The starting design was an antibody Fv directed against the TonB protein of Pseudomonas. Residues are numbered sequentially along each chain shown, rather than by an antibody scheme.

Target: MLAHLQKYKKYPPGAQRSGKEGMNRLRFVVDGEGNVLSYELEGRSGNADLDRATLEMIRKAQPLPKPPADLLKNGSVELVAPFVYNIDKRRR

Starting design: VH: EVQLVESGGGLVQPGGSLRLSCAASGFDSDDKSYHWVRQAPGKGLEWVAYIDAFLGNKYYADSVKGRFTISADTSKNTAYLQMNSLRAEDTAVYYCARLLPNLKRQRRGKKREAYWGQGTLVTVSS VL: DIQMTQSPSSLSASVGDRVTITCRASQSISSFLAWYQQKPGKAPKLLIYSASSLASGVPSRFSGSRSGTDFTLTISSLQPEDFATYYCQQYNSYPYTFGQGTKVEIK

The Fv sat mainly on the target strand running from Leu37 to Glu42 and on a neighbouring helix. In CDR-H2, heavy-chain Asp52, Phe54 and Leu55 gathered around target Tyr39. In CDR-H3, heavy-chain Asn102 and Leu103 met target Ser38. Salt bridges joined heavy-chain Asp30 to target Arg44 and heavy-chain Arg112 to target Glu40. All structures and binding effects were computed rather than measured, and may be mistaken.

Trial 1, heavy-chain Asn102Trp, was classified as strongly reducing predicted affinity. Asn102 had made a backbone hydrogen bond to target Ser38. The variant could not be placed reliably on the target, so poor accommodation of the bulky indole remained only a possible explanation.

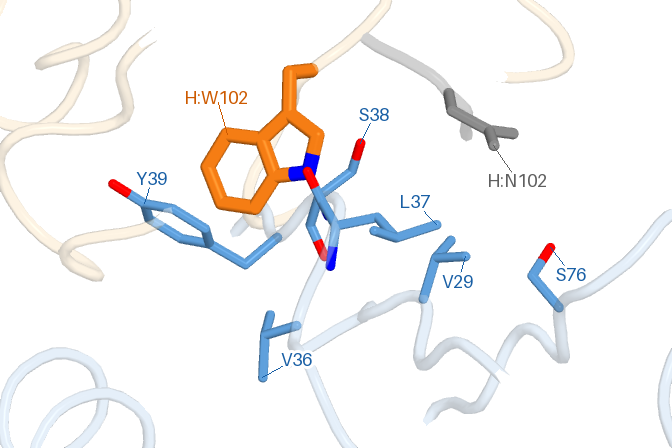
Heavy-chain Asn102Trp is overlaid on the earlier pose near target Val29, Leu37 and Ser38, with the old side chain gray, the new one orange and target residues blue. Dashes in these pictures mark polar contacts in a single prediction; the text counts only contacts that most of the models share.

In trial 2, our calculations indicated that heavy-chain Pro101Lys greatly favored complex formation. Proline had only grazed target Ser38, whereas lysine rested against it and hydrogen-bonded to the backbone of target Tyr39. Unlike proline, lysine can donate hydrogen bonds, which probably suited this strand, although heavy-chain Asn102 lost its backbone bond. The variant became the current lead.

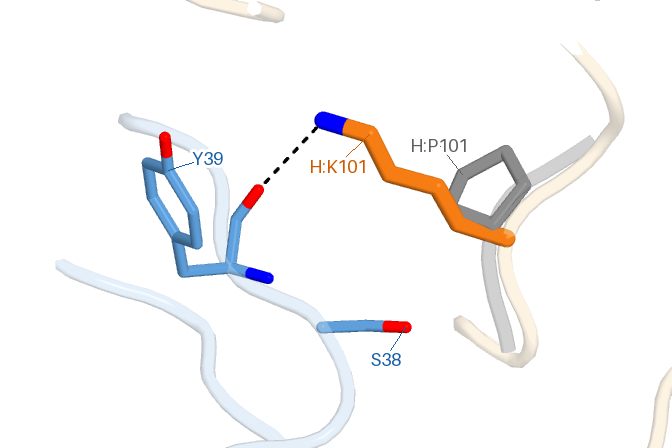
Heavy-chain Pro101Lys is shown beside target Ser38 and Tyr39.

The trial 3 variant, heavy-chain Asp30Pro with light-chain Ser30Leu, was expected to bind more weakly than the current lead. Proline gave up the salt bridge to target Arg44, and leucine lost serine's marginal contact with target Asn74. The missing charge pair was the likelier cause, but the edits were not separated.

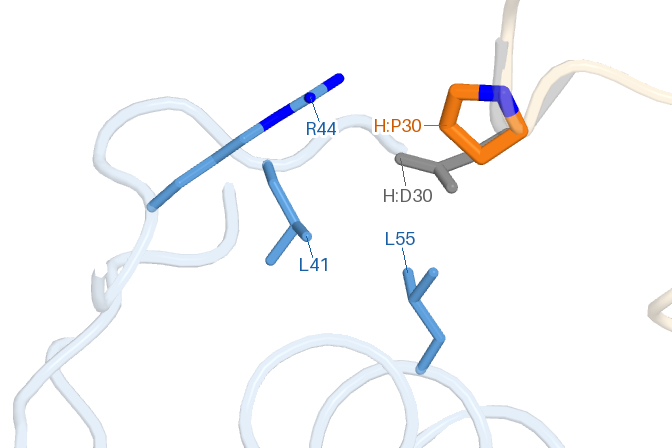
Heavy-chain Asp30Pro is shown with target Leu41, Arg44 and Leu55.

In trial 4, predicted binding after heavy-chain Asn102Leu and Arg105Lys was far worse than that of the current lead. Leucine reached target Leu37 but replaced asparagine's side-chain hydrogen bond to Ser38 with a backbone one. Lysine paired with target Glu78, whereas arginine had lain against the like-charged Arg27. Heavy-chain Lys101 and Leu103 both lost packing against target Ser38, which may have outweighed the better charge pairing.

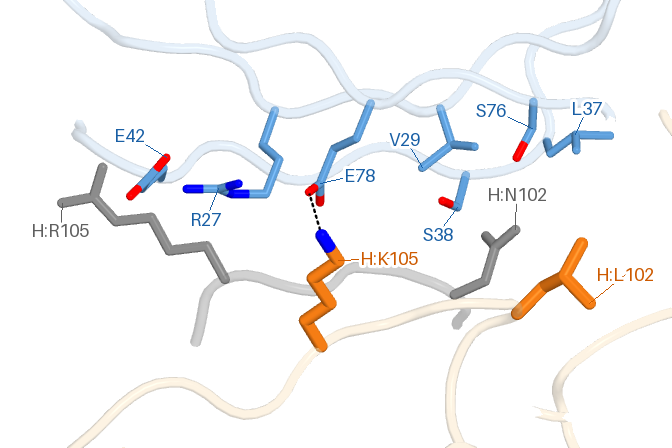
Heavy-chain Asn102Leu and Arg105Lys are shown with target Arg27, Leu37, Ser38 and Glu78.

In trial 5, heavy-chain Asp52Pro with Arg105Ser appeared to impair modelled binding severely. Asp52 had hydrogen-bonded to target Tyr39, and Arg105 had leaned on target Arg27. No dependable structure of the complex emerged, so neither the new contacts nor the responsible edit could be identified.

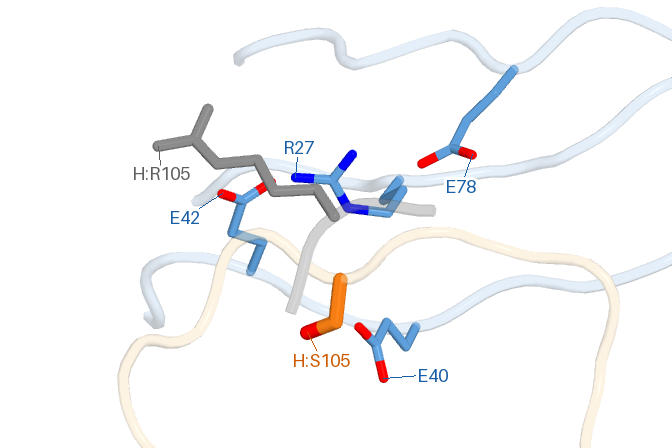
Heavy-chain Arg105Ser is overlaid on the earlier pose near target Arg27, Glu40 and Glu78.

Trial 6, heavy-chain Asn102Phe, was computed to be strongly affinity-reducing. The ring contacted target Val29 and Leu37, but a backbone bond again replaced the side-chain hydrogen bond to target Ser38, and heavy-chain Leu103 lost its packing there. Added hydrophobic contact seemed a poor substitute for the small amide.

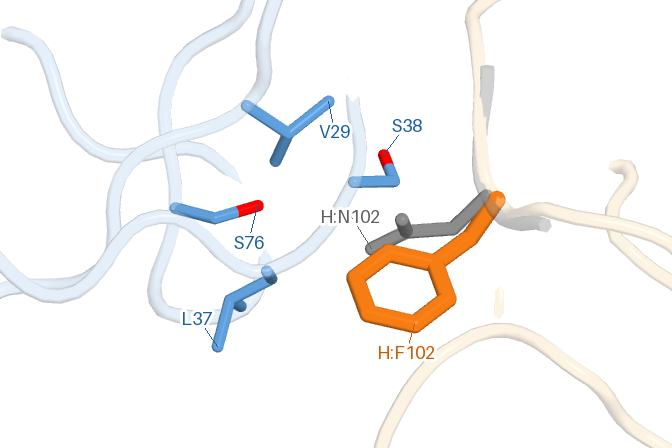
Heavy-chain Asn102Phe is shown with target Val29, Leu37 and Ser38.

In trial 7, our calculations indicated that heavy-chain Leu103His greatly disfavored complex formation. Histidine kept leucine's contacts with target Arg27, Ser38 and Glu40 and added hydrogen bonds to the latter two. However, heavy-chain Asp52 and Lys101 lost their bonds to target Tyr39, suggesting that the polar ring found partners at the expense of the existing network.

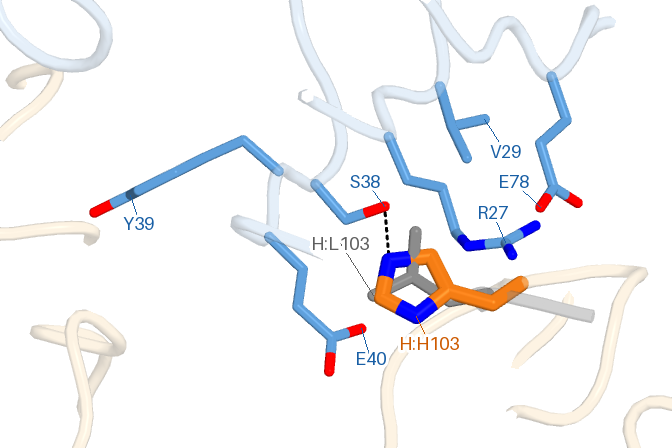
Heavy-chain Leu103His is shown against target Arg27, Ser38 and Glu40.

The heavy-chain Phe54Ile variant of trial 8 was expected to bind on par with the current lead, which was retained. Phenylalanine had spanned target Tyr39, Leu55, Glu56 and Arg59, of which isoleucine kept only Leu55. Gains elsewhere, including a salt bridge from heavy-chain Asp28 to target Arg44, may have compensated.

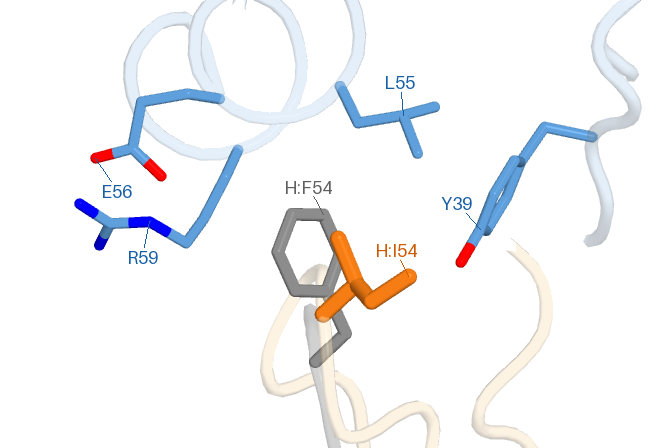
Heavy-chain Phe54Ile is shown with target Tyr39, Leu55, Glu56 and Arg59.

In trial 9, modelled binding after heavy-chain Asp52Met and Phe54Trp was worse than that of the current lead. Methionine lay against target Val36, Leu37 and Tyr39 without aspartate's hydrogen bond to the tyrosine. Tryptophan kept target Leu55 and reached Arg52 but left Tyr39, Glu56 and Arg59. Either edit could have been responsible.

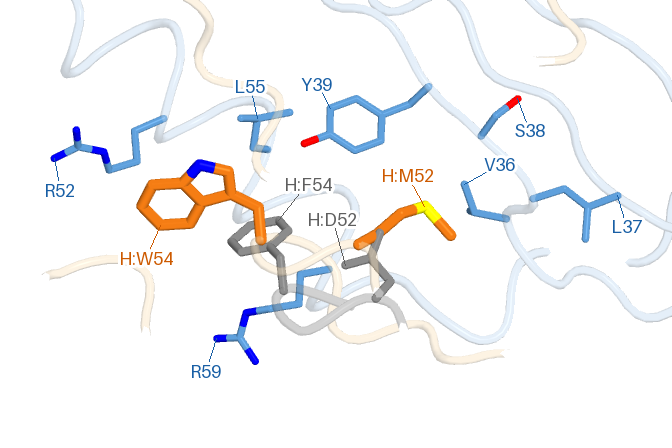
Heavy-chain Asp52Met and Phe54Trp are shown with target Val36, Tyr39, Arg52 and Leu55.

In trial 10, heavy-chain Leu103Phe with Arg105Lys appeared to improve predicted binding, and both edits entered the current lead. Phenylalanine preserved leucine's contacts and extended to target Val29, Tyr39 and Glu78, plausibly because a broad, nonpolar ring lies well across adjacent strands. Lysine largely withdrew from target Arg27, although heavy-chain Arg112 now approached that like charge. Neither edit was tested alone.

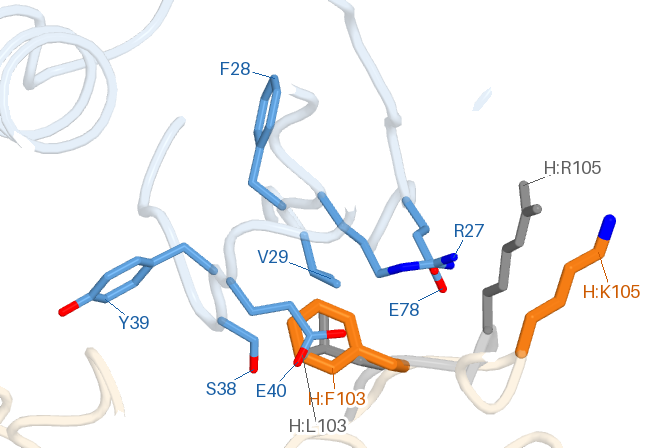
Heavy-chain Leu103Phe and Arg105Lys are shown with target Arg27, Val29, Tyr39 and Glu78.

Trial 11, light-chain Asn92Arg with Tyr94Leu, was classified as sharply lowering predicted affinity. Arginine kept the hydrogen bond to the backbone of target Asn74 and added one to that of Lys73. Leucine, however, lost tyrosine's contact with target Leu37, which may have mattered more.

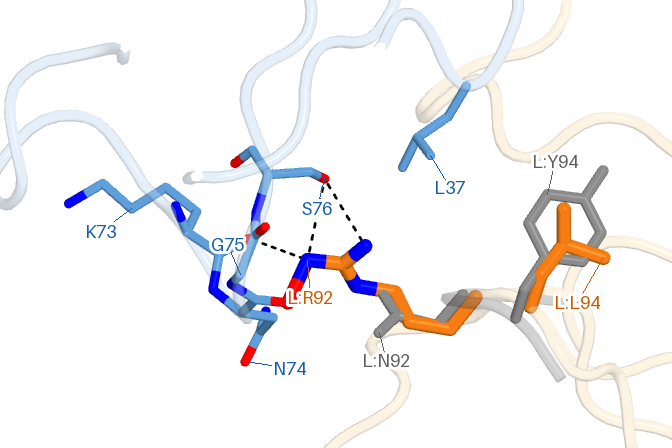
Light-chain Asn92Arg and Tyr94Leu are shown with target Leu37, Lys73 and Asn74.

In trial 12, our calculations indicated that heavy-chain Tyr50Trp with Phe103Val strongly disfavored complex formation. Either ring at position 50 only brushed target Leu37. Valine retained just target Glu78 from phenylalanine's broad footprint, and hydrogen bonds to target Ser38 and Tyr39 disappeared elsewhere. The smaller side chain was the more plausible cause, though it was not isolated.

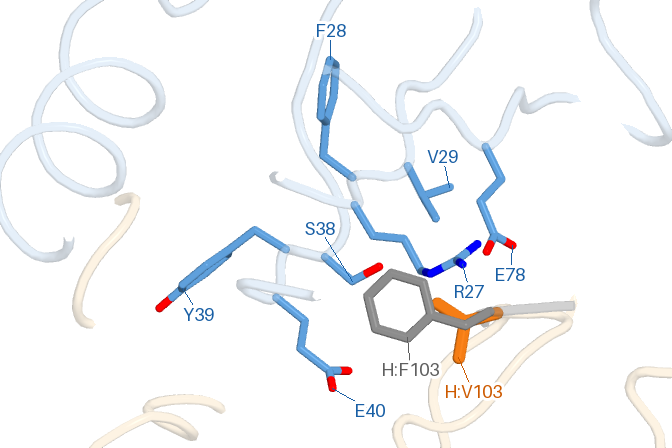
Heavy-chain Phe103Val is shown with target Arg27, Val29, Ser38 and Glu78.

The trial 13 variant, heavy-chain Ser29Ile with light-chain Ser28Ala, was expected to bind more strongly than the current lead, and replaced it. Where serine had made no lasting contact, isoleucine settled against target Leu41, Asp51 and Leu55. Nearby, heavy-chain Asp28 gained a salt bridge to target Arg44, and heavy-chain Asp30 bonded to the backbone of target Leu41. Alanine gave up a hydrogen bond to target Asn74, so covering the leucine patch was the likelier, though unproven, source of the gain.

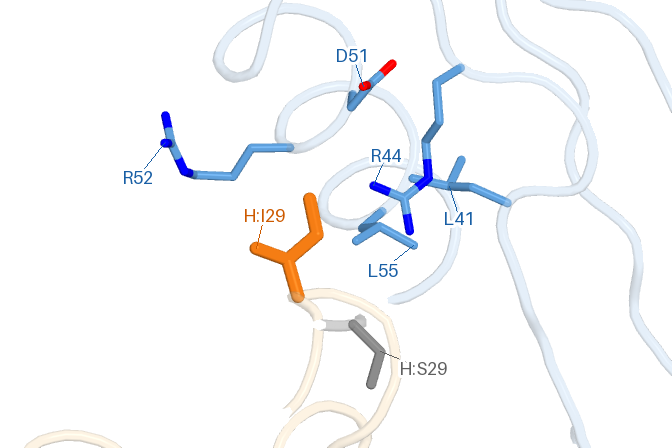
Heavy-chain Ser29Ile is shown near target Leu41, Asp51 and Leu55, with the old binder overlaid on the new pose.

In trial 14, computed binding after heavy-chain Asn102Asp was far worse than that of the current lead. Aspartate kept the contact with target Val29 and the side-chain bond to Ser38 but lost the backbone bond, while heavy-chain Leu55 released target Gln62. Because the shape hardly changed, the cost may have come from partly burying a charge.

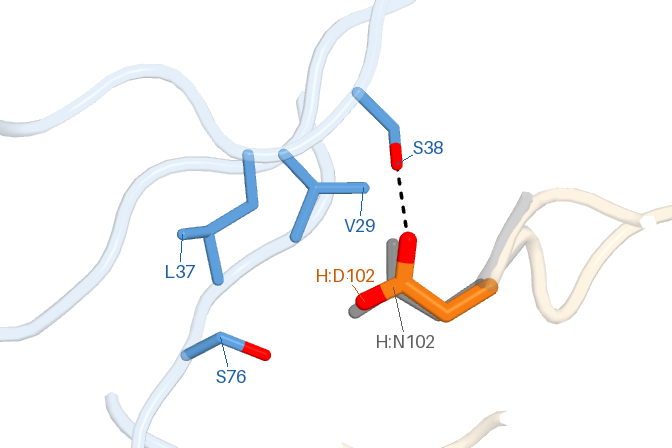
Heavy-chain Asn102Asp is shown with target Val29, Leu37 and Ser38.

In trial 15, heavy-chain Arg107Glu appeared to leave predicted binding about unchanged and was not adopted. Arginine had only skimmed target Arg27 and Glu42. Glutamate lay against target Glu42 and near Glu40, where exposure to solvent may have softened the repulsion.

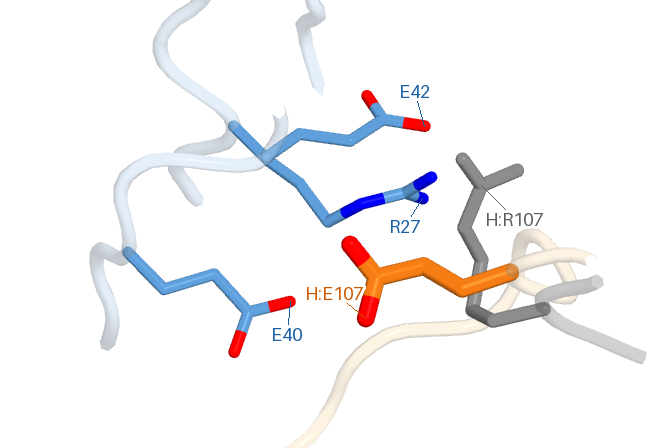
Heavy-chain Arg107Glu is shown with target Arg27, Glu40 and Glu42.

Trial 16, heavy-chain Asp52Leu, was predicted to be strongly affinity-reducing. Leucine touched target Val36 and Tyr39 but could not supply aspartate's hydrogen bond to the tyrosine. Consistent with the proline and methionine variants, this single edit suggested that target Tyr39 preferred a polar partner here.

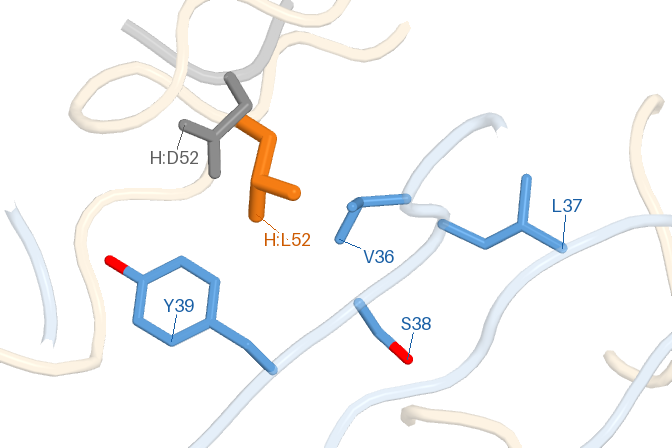
Heavy-chain Asp52Leu is shown beside target Val36 and Tyr39.

In trial 17, our calculations indicated that heavy-chain Asp30Ile with light-chain Ile29His disfavored complex formation. The new isoleucine contacted target Leu41, Arg44 and Leu55 but forfeited the Arg44 salt bridge and the bond to the Leu41 backbone. Light-chain position 29 remained at the fringe of target Asn74. The contacts pointed to the lost aspartate, without excluding an effect of histidine on its own loop.

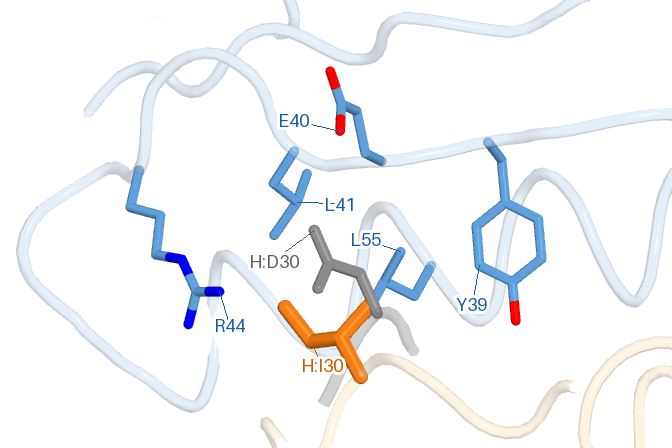
Heavy-chain Asp30Ile is shown with target Leu41, Arg44 and Leu55.

The best design overall came from trial 13 and carried heavy-chain Ser29Ile, Pro101Lys, Leu103Phe and Arg105Lys with light-chain Ser28Ala. Its interface was modelled with confidence, and its predicted binding was far better than that of the starting design.

Final design: VH: EVQLVESGGGLVQPGGSLRLSCAASGFDIDDKSYHWVRQAPGKGLEWVAYIDAFLGNKYYADSVKGRFTISADTSKNTAYLQMNSLRAEDTAVYYCARLLKNFKKQRRGKKREAYWGQGTLVTVSS VL: DIQMTQSPSSLSASVGDRVTITCRASQAISSFLAWYQQKPGKAPKLLIYSASSLASGVPSRFSGSRSGTDFTLTISSLQPEDFATYYCQQYNSYPYTFGQGTKVEIK

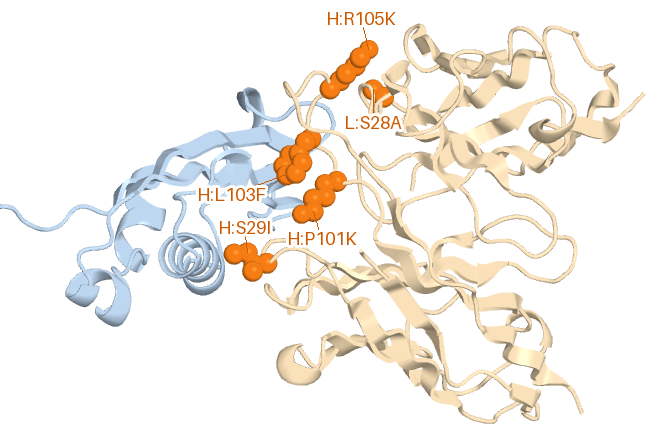
The whole final complex is shown with the target pale blue, the binder pale orange and side chains that differ from the start as orange spheres.

Overall, the predictions favored a binder that hydrogen-bonded to target Ser38 and Tyr39 and placed nonpolar side chains around them. On the heavy chain, this meant aspartate at 52, lysine rather than proline at 101, and the small, neutral asparagine at 102. Paired edits supported heavy-chain phenylalanine at 103 across the strands, isoleucine at 29 on target Leu41 and Leu55, and aspartate at 30 facing target Arg44, along with light-chain tyrosine at 94 against target Leu37. Heavy-chain positions 54 and 107 tolerated isoleucine and glutamate, respectively. The heavy-chain changes to avoid were bulk or negative charge at 102, a polar or small side chain at 103, and nonpolar replacements for the aspartates at 30 and 52, even where these added contacts.